Student: The target is a bacterial FeoA-like domain protein, from a family associated with ferrous iron transport: MQMTMDELTVGQKGAVKAINAPKQLKRRLMDMGFTKGVGVEVVKMAPMGDPMEVSLRGYHLCLRKAEARAIELR

The starting binder is a nanobody: QLQLVESGGGLVQAGGSMRLSCAASGSISGDISGWHRQAPGKQRELVAAISSRGTYYDDSVKGRFTISRDNTKNTVYLQMNSLKVEDTAVYYCARLDGDVSGNSYWGQGTQVTVSS

The predicted pose of the binder on its target:
Amino acid sequence: MQMTMDELTVGQKGAVKAINAPKQLKRRLMDMGFTKGVGVEVVKMAPMGDPMEVSLRGYHLCLRKAEARAIELR
Amino acid sequence: QLQLVESGGGLVQAGGSMRLSCAASGSISGDISGWHRQAPGKQRELVAAISSRGTYYDDSVKGRFTISRDNTKNTVYLQMNSLKVEDTAVYYCARLDGDVSGNSYWGQGTQVTVSS
């Protein structure tokens, strides 16, 4: 079963396996720290379920569900 | 008009030290400041980051490099010690606002060359 980051809920953790996105979005996600093996955790969800706030590499980022869907987890 | 300007790069012998500075001007905002580097023929990689939540270092530089910032000067620093030839690269500073779909700002880069 392949899991993507948009499937995690608050408090759940994962590790990045791959980024499955068009070149421009893939580059942006990697520049922001989503690289193979990095640990990620969902720390907050907006009331509407989008965007989500995640922690990686000691800082927090906000993601849309569509962006999170591109991030495949181990 | 550049809003992030790196300085402090140059030539240094292996084992030496160097400090990079990244000055922001105007209304650049964002909680996350980062240093990236790009060696010839390689992809740009994140080296260190600092935010209100703490610091991050790539394993290849942990223990040798220290990121810090001075909010009164709107300046971010990268202290590089025990430099190795493999640290040779163009170093870019970046400012991120924490939203993946938001703005990011990048400097022009400063060359760091470590000779053996």
């Amino acid at each position: 079963m392949q899991m993507t980051m948009d499937e995690l809920t608050v408090g759940q953790k994962g590790a990045v396996k791959a980024i499955n996105a068009p070149k421009q979005l893939k580059r942006r996600l990697m520049d922001m720290g989503f690289t193979k093996g990095v640990g990620v955790e969902v720390v907050k969800m907006a009331p509407m379920g989008d965007p989500m706030e995640v922690s990686l590499r000691g800082y927090h980022l906000c993601l849309r569900k569509a962006e999170a869907r591109a991030i495949e987890l181990r | 008009q550049l809003q992030l300007v790196e300085s402090g790069g140059g030539l240094v012998q292996a084992g030496g030290s160097m400090r990079l500075s990244c000055a922001a001007s105007g209304s650049i905002s964002g909680d996350i400041s980062g240093w990236h580097r790009q060696a010839p023929g390689k992809q740009r990689e994140l080296v260190a980051a600092i935010s209100s939540r703490g610091t991050y270092y790539d394993d290849s530089v942990k223990g040798r490099f220290t990121i810090s910032r001075d909010n009164t000067k709107n300046t971010v620093y990268l202290q590089m010690n025990s430099l190795k030839v493999e640290d040779t690269a163009v170093y870019y500073c970046a400012r991120l606002d924490g939203d993946v779909s938001g703005n990011s700002y990048w400097g022009q880069g400063t060359q760091v060359t470590v000779s053996s």

Where do they meet?

Tutor: The target offers a strand running from Tyr59 to Leu63, the loop residues Phe34, Arg57 and Gly58, and the helical residues Arg28, Leu29, Asp31, Met32 and Glu67. The nanobody's CDR3 pairs with the backbone of target Cys62, while CDR1 and CDR2 meet target Tyr59 and its neighbors. Numbering is sequential along each chain and follows no antibody scheme. Every structure and outcome here is computed, with nothing measured in an assay.

Student: What does Val100 to Tyr do in CDR3?

Tutor: It is predicted to destabilize the complex greatly. Val100 nestles among target Leu29, Met32, Leu61, Leu63 and Glu67, and its backbone hydrogen bonds to that of Cys62. With tyrosine, the model finds no reliable placement for the binder. This largely hydrophobic pocket is probably too small for the ring.

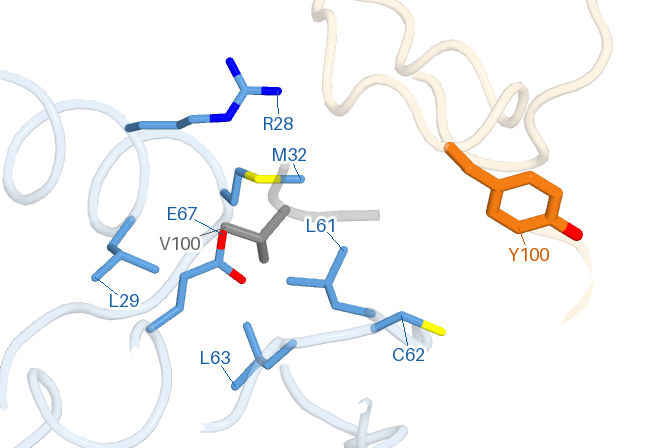
Val100 to Tyr is overlaid on the earlier pose, with the old side chain gray, the new one orange, and target residues including Leu29, Met32 and Leu63 blue. Only one of the repeated predictions is pictured each time, with dashes for its possible hydrogen bonds; the text follows the consensus of the predictions, so the two can differ.

Student: How about Ile32 to Met in CDR1 with Tyr56 to Asp in CDR2?

Tutor: Predicted binding is about the same. Methionine lies against target Tyr59 as isoleucine does, and aspartate trades tyrosine's hydrogen bond to target Arg57 for a salt bridge. Hydrogen bonds to target Arg27 and Arg28 appear elsewhere, but bring no net gain, so the starting sequence remains the working design.

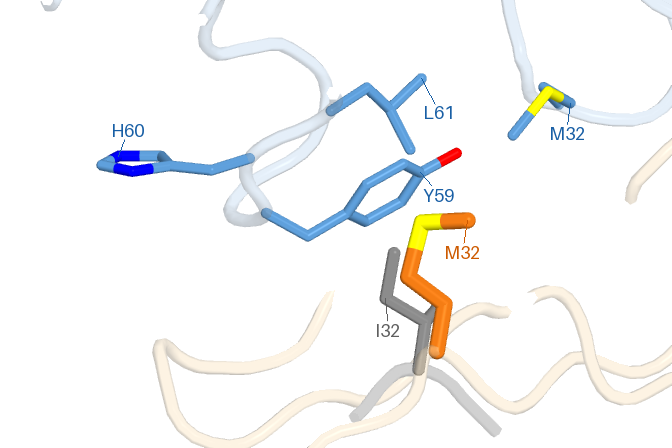
The binder's Ile32 to Met edit is shown with target Met32, Tyr59, His60 and Leu61.

Student: And Asn103 to Gly in CDR3?

Tutor: That design is a better predicted binder and becomes the working design. Asn103 has no lasting target contact, and glycine only grazes target Arg28 and Met32. Binder Leu96 now reaches target Tyr59, while framework Arg44 loses its salt bridge to target Asp31. Glycine's small size and backbone freedom may let the loop settle more comfortably.

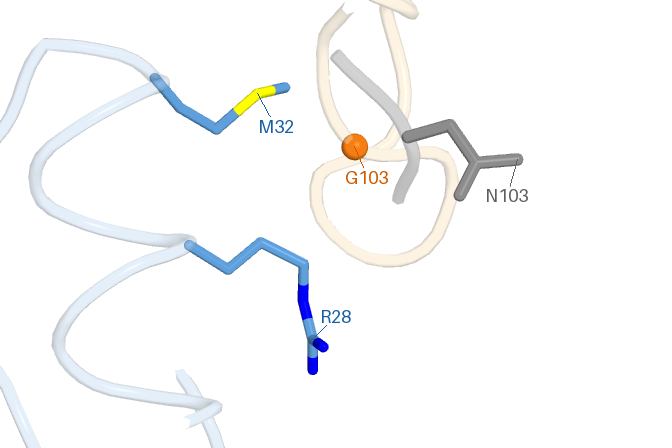
Asn103 to Gly is shown near target Arg28 and Met32, with the old binder overlaid on the new pose.

Student: What about Leu96 to Val in the same loop?

Tutor: Predicted binding is much weaker. Leu96 rests against target Met32 and Tyr59, and with valine no dependable binding geometry emerges. The shorter side chain may be unable to span that hydrophobic patch.

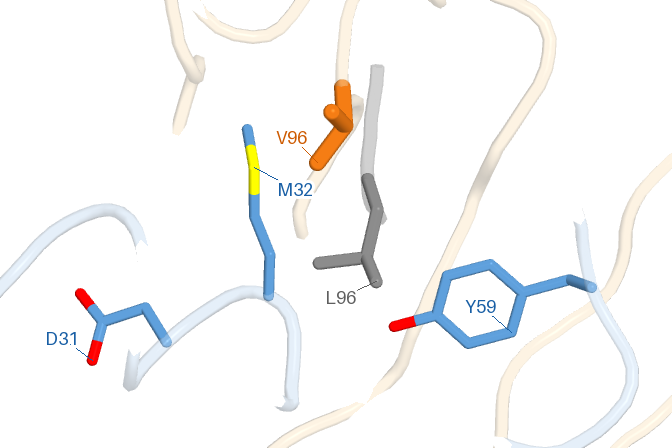
Leu96 to Val is shown with target Asp31, Met32 and Tyr59.

Student: What happens with Tyr56 to Gln?

Tutor: The design is far less likely to bind, by the model. Tyr56 lies against target Arg57, whereas the glutamine design has no convincing pose. A flexible amide may substitute poorly for a flat ring alongside arginine, although the earlier aspartate design suggests the ring is not essential.

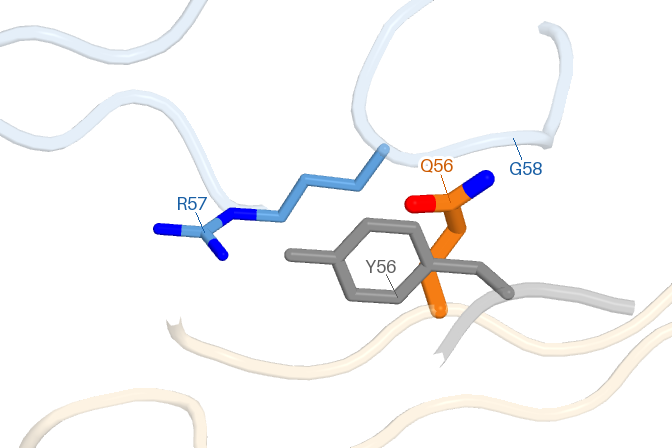
Tyr56 to Gln is shown beside target Arg57 and Gly58.

Student: And Ser51 to Ile with Arg53 to Ser, both in CDR2?

Tutor: Together they make a much poorer predicted binder, whose placement is uncertain. In the working design, Ser51 skims target Gly58 and Tyr59, while Arg53 lies against target His60, hydrogen bonds to it and forms a salt bridge with target Glu53. Added bulk at 51, lost reach and charge at 53, or both could be responsible.

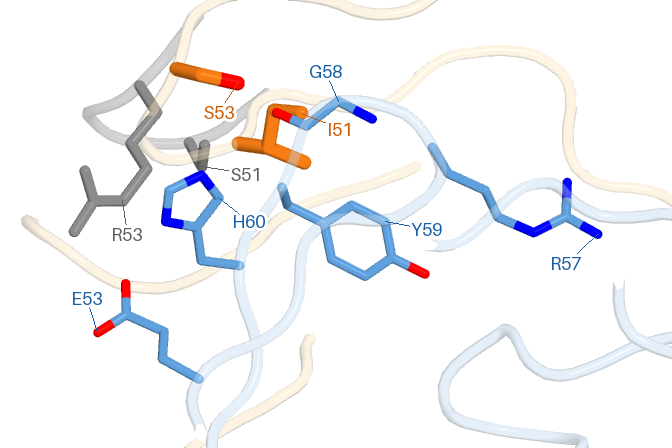
Ser51 to Ile and Arg53 to Ser are overlaid on the earlier pose near target Glu53, Gly58, Tyr59 and His60.

Student: How does Asp97 to Ser in CDR3 fare?

Tutor: It is predicted to stabilize the complex, and joins Gly103 in the working design. Both residues only brush target Met32 and Leu61, so the contacts do not explain the gain. Removing a charge near a hydrophobic surface might lower the cost of shedding water.

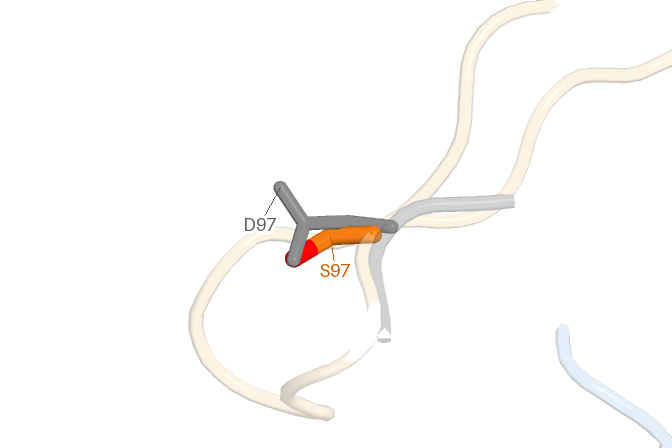
Asp97 to Ser is shown with no target residue close enough to draw.

Student: What does Tyr56 to Asn do?

Tutor: Predicted binding is essentially unchanged, so the working design keeps tyrosine. Asparagine maintains contact with target Arg57 and also meets Gly58. A short polar side chain seems to suit this loop about as well as the ring.

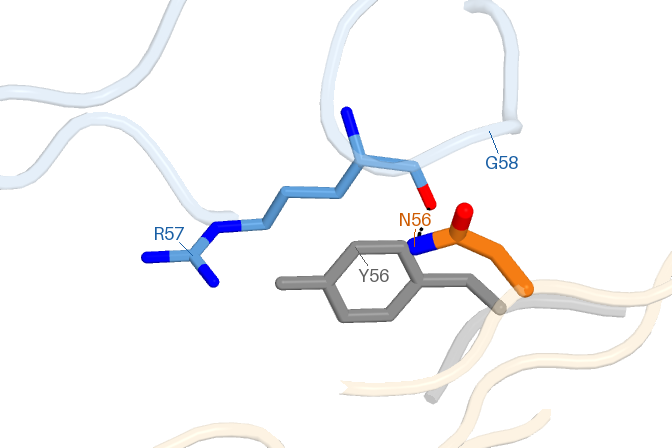
Tyr56 to Asn is shown beside target Arg57 and Gly58.

Student: What about Ser51 to Leu with Arg53 to Asn?

Tutor: The pair is predicted to destabilize the complex severely. Leucine presses on target Tyr59, which serine only skims, but asparagine gives up arginine's hydrogen bond and close fit to target His60. Binder Ala49 and Leu96 lose contact with Tyr59, and Val100 loses its backbone bond to target Cys62. New contacts with target Asp31 and Arg57 evidently do not compensate. Neither edit can be blamed alone.

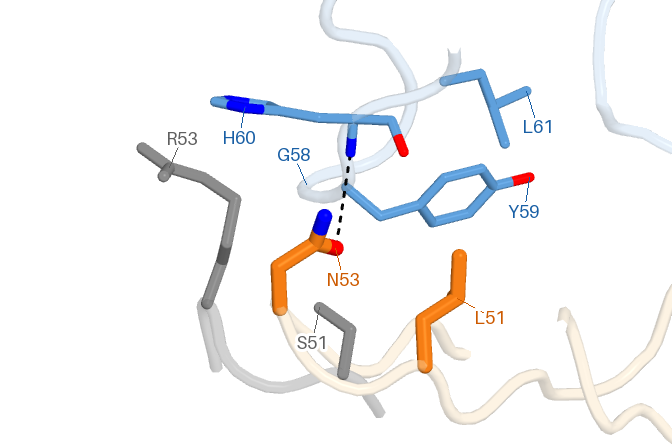
Ser51 to Leu and Arg53 to Asn are shown with target Gly58, Tyr59, His60 and Leu61.

Student: And Ala49 to Tyr in CDR2?

Tutor: By the model, this design is much less likely to bind. Alanine's methyl group sits against target Tyr59, and with tyrosine the binder cannot be placed reliably. There is probably no room for another ring there.

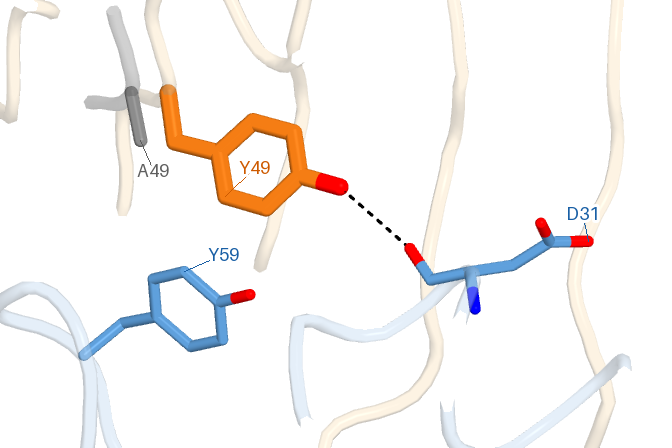
Ala49 to Tyr is shown with target Asp31 and Tyr59.

Student: How about Ile32 to Val?

Tutor: Predicted binding is far weaker. Isoleucine contacts target Tyr59, while the valine design has no trustworthy pose. Since methionine keeps that contact in the earlier paired design, the position may need more reach than valine offers.

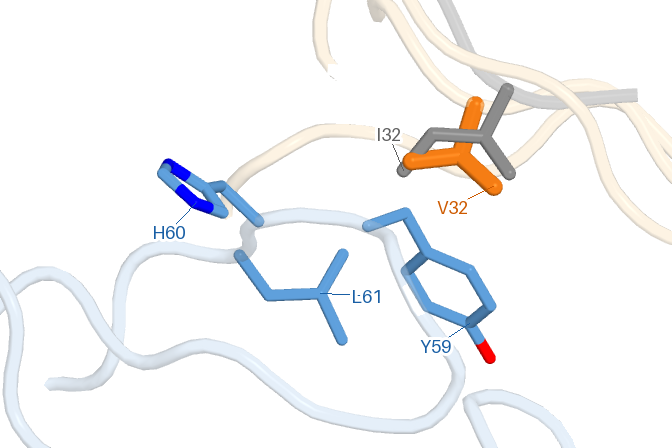
Ile32 to Val is shown with target Tyr59, His60 and Leu61.

Student: What does Leu96 to Phe do?

Tutor: It gives a much poorer predicted binder. Phenylalanine meets target Met32 and Tyr59 just as leucine does, so the contacts leave the loss unexplained. Taken with valine, it suggests that size and shape matter here beyond hydrophobicity.

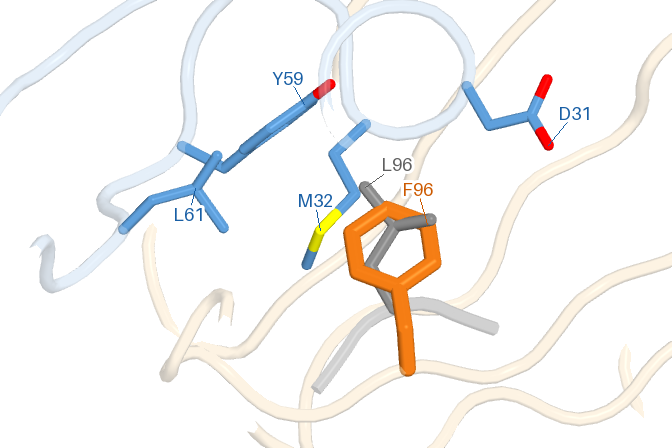
Leu96 to Phe is shown with target Asp31, Met32, Tyr59 and Leu61.

Student: And Ser51 to Asn by itself?

Tutor: That is predicted to destabilize the complex sharply. Serine lightly touches target Gly58 and Tyr59, and asparagine leaves the binding geometry unresolved. Here the loss belongs to position 51 alone. Limited space is a plausible reason, and would also fit the isoleucine and leucine designs.

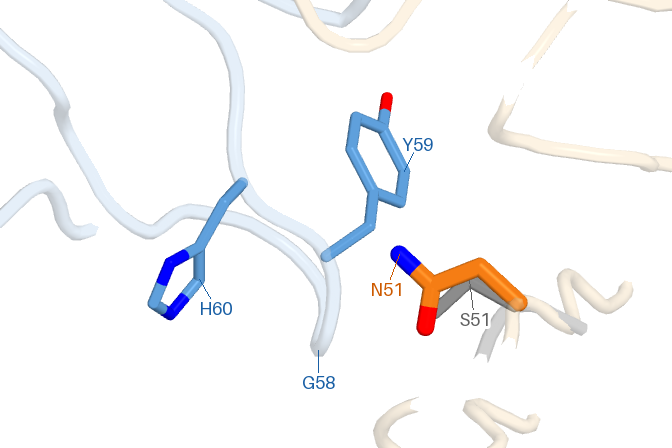
Ser51 to Asn is overlaid on the earlier pose near target Gly58, Tyr59 and His60.

Student: What does Tyr56 to Gln do now that Ser97 is present?

Tutor: Predicted binding is again much weaker. Tyrosine still rests on target Arg57, and glutamine again yields no reliable pose. Asparagine carries the same amide and is tolerated, which points to glutamine's extra length or flexibility.

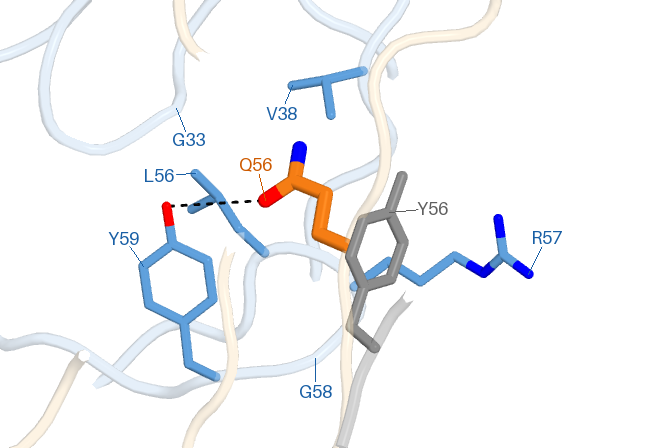
Tyr56 to Gln is shown with target residues including Leu56, Arg57, Gly58 and Tyr59.

Student: How about Ser97 to Lys?

Tutor: The model makes this design far less likely to bind. Serine brushes target Met32 and Leu61, but lysine holds no persistent contact. Binder Val100 also loses touch with target Met32, though Tyr56 gains a hydrogen bond to target Arg57. Since serine outdoes both aspartate and lysine, a small neutral residue may suit this spot.

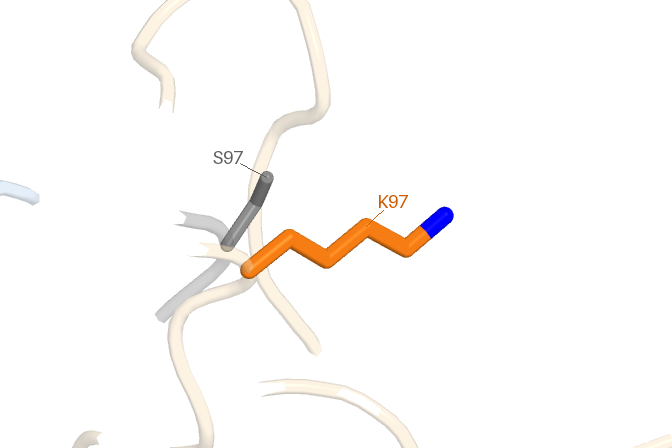
Ser97 to Lys is shown with no target residue near enough to draw.

Student: And Gly103 to Ala?

Tutor: It is a far poorer predicted binder. Glycine's light touch on target Arg28 and Met32 disappears, binder Leu96 leaves target Tyr59, and Val100 leaves target Met32. The Leu96 contact with Tyr59 is also absent with Asn103, so even a methyl group may disturb a loop shape that glycine allows.

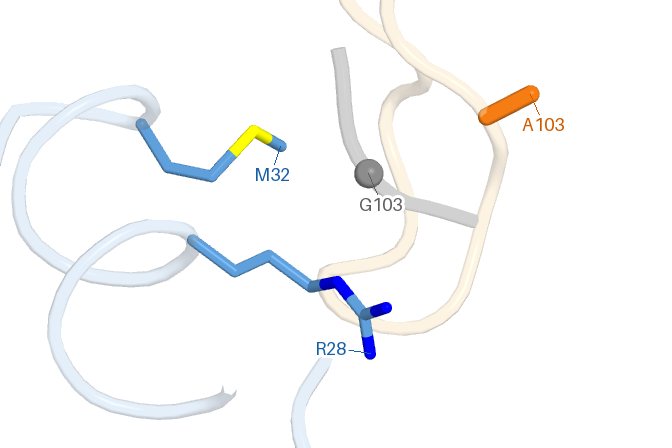
Gly103 to Ala is shown near target Arg28 and Met32.

Student: What about Tyr56 to Glu with Ser101 to Asn?

Tutor: Predicted binding is much weaker, with no settled pose. In the working design, Tyr56 contacts target Arg57, and Ser101 in CDR3 grazes target Arg28 and Glu67. Glutamate could pair with arginine, but may share glutamine's length problem. Its effect cannot be separated from that of Asn101.

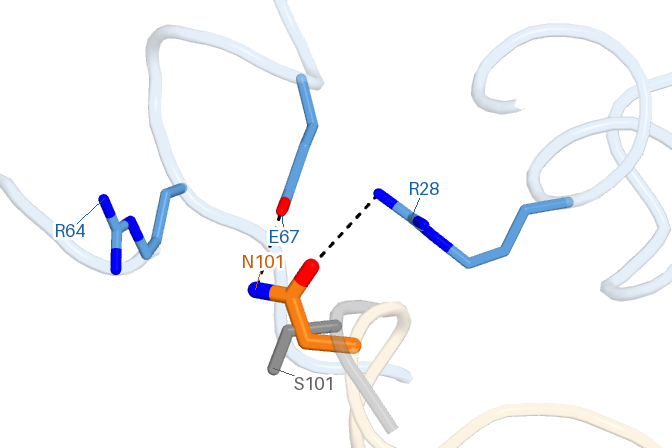
Ser101 to Asn is shown with target Arg28, Arg64 and Glu67.

Student: And Ser52 to Arg with Tyr56 to Asn, both in CDR2?

Tutor: Predicted binding is stronger, and both edits enter the working design. Asn56 keeps tyrosine's contact with target Arg57, hydrogen bonds to that residue's backbone and meets Gly58. Neither serine nor arginine at 52 makes steady contact with the target. Because Asn56 alone changes little, Arg52 seems to contribute indirectly, perhaps through loop shape or overall charge.

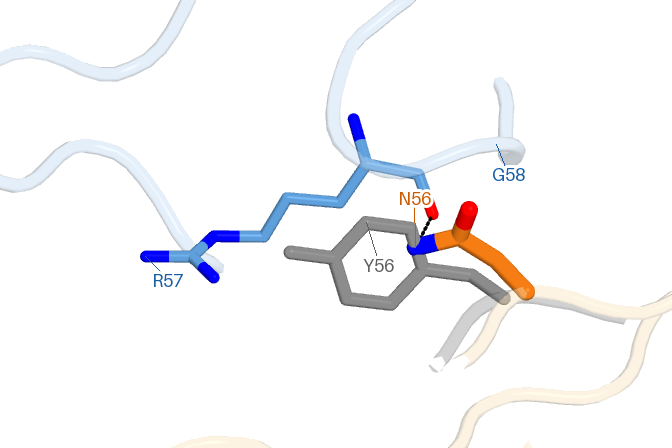
Tyr56 to Asn is shown with target Arg57 and Gly58.

Student: Which design is best overall?

Tutor: The one combining Ser52 to Arg, Tyr56 to Asn, Asp97 to Ser and Asn103 to Gly. It is a far better predicted binder than the start, and its interface is modelled with confidence.

Its sequence is: QLQLVESGGGLVQAGGSMRLSCAASGSISGDISGWHRQAPGKQRELVAAISRRGTNYDDSVKGRFTISRDNTKNTVYLQMNSLKVEDTAVYYCARLSGDVSGGSYWGQGTQVTVSS

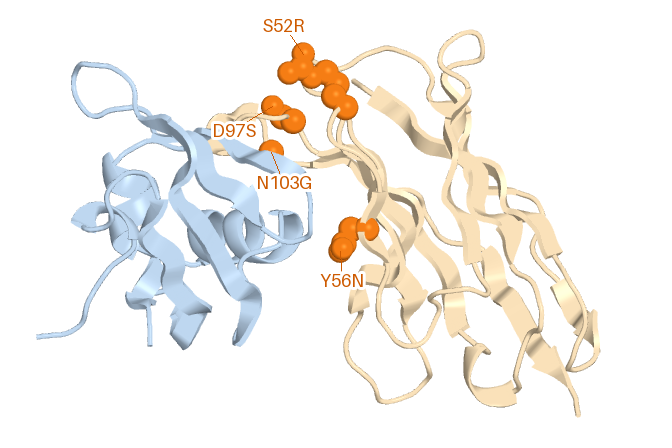
The whole final complex is shown with the target pale blue, the binder pale orange, and side chains that differ from the start as orange spheres.

Student: So what does this target want from a binder?

Tutor: The predictions favor backbone pairing surrounded by closely fitted hydrophobic side chains. Binder Gly98 and Val100 hydrogen bond to the backbone of target Cys62, and the valine sits among target Leu29, Met32 and Leu63. Leu96 spans target Met32 and Tyr59, and that tyrosine also meets a small Ala49 and a longer hydrophobic residue at binder position 32.

Around this core, binder Arg53 engages target His60, while framework Leu46 and Trp106 rest on target Arg57 and Asp31, respectively. Binder position 56 accepts tyrosine or a short polar residue, with asparagine favored when Arg52 accompanies it. Lightly contacting positions matter too, and the predictions prefer serine at 51 and 97 and glycine at 103.

They disfavor added bulk at binder positions 49, 51, 100 and 103, valine at 32 or 96, phenylalanine at 96, glutamine at 56, and a charge at 97.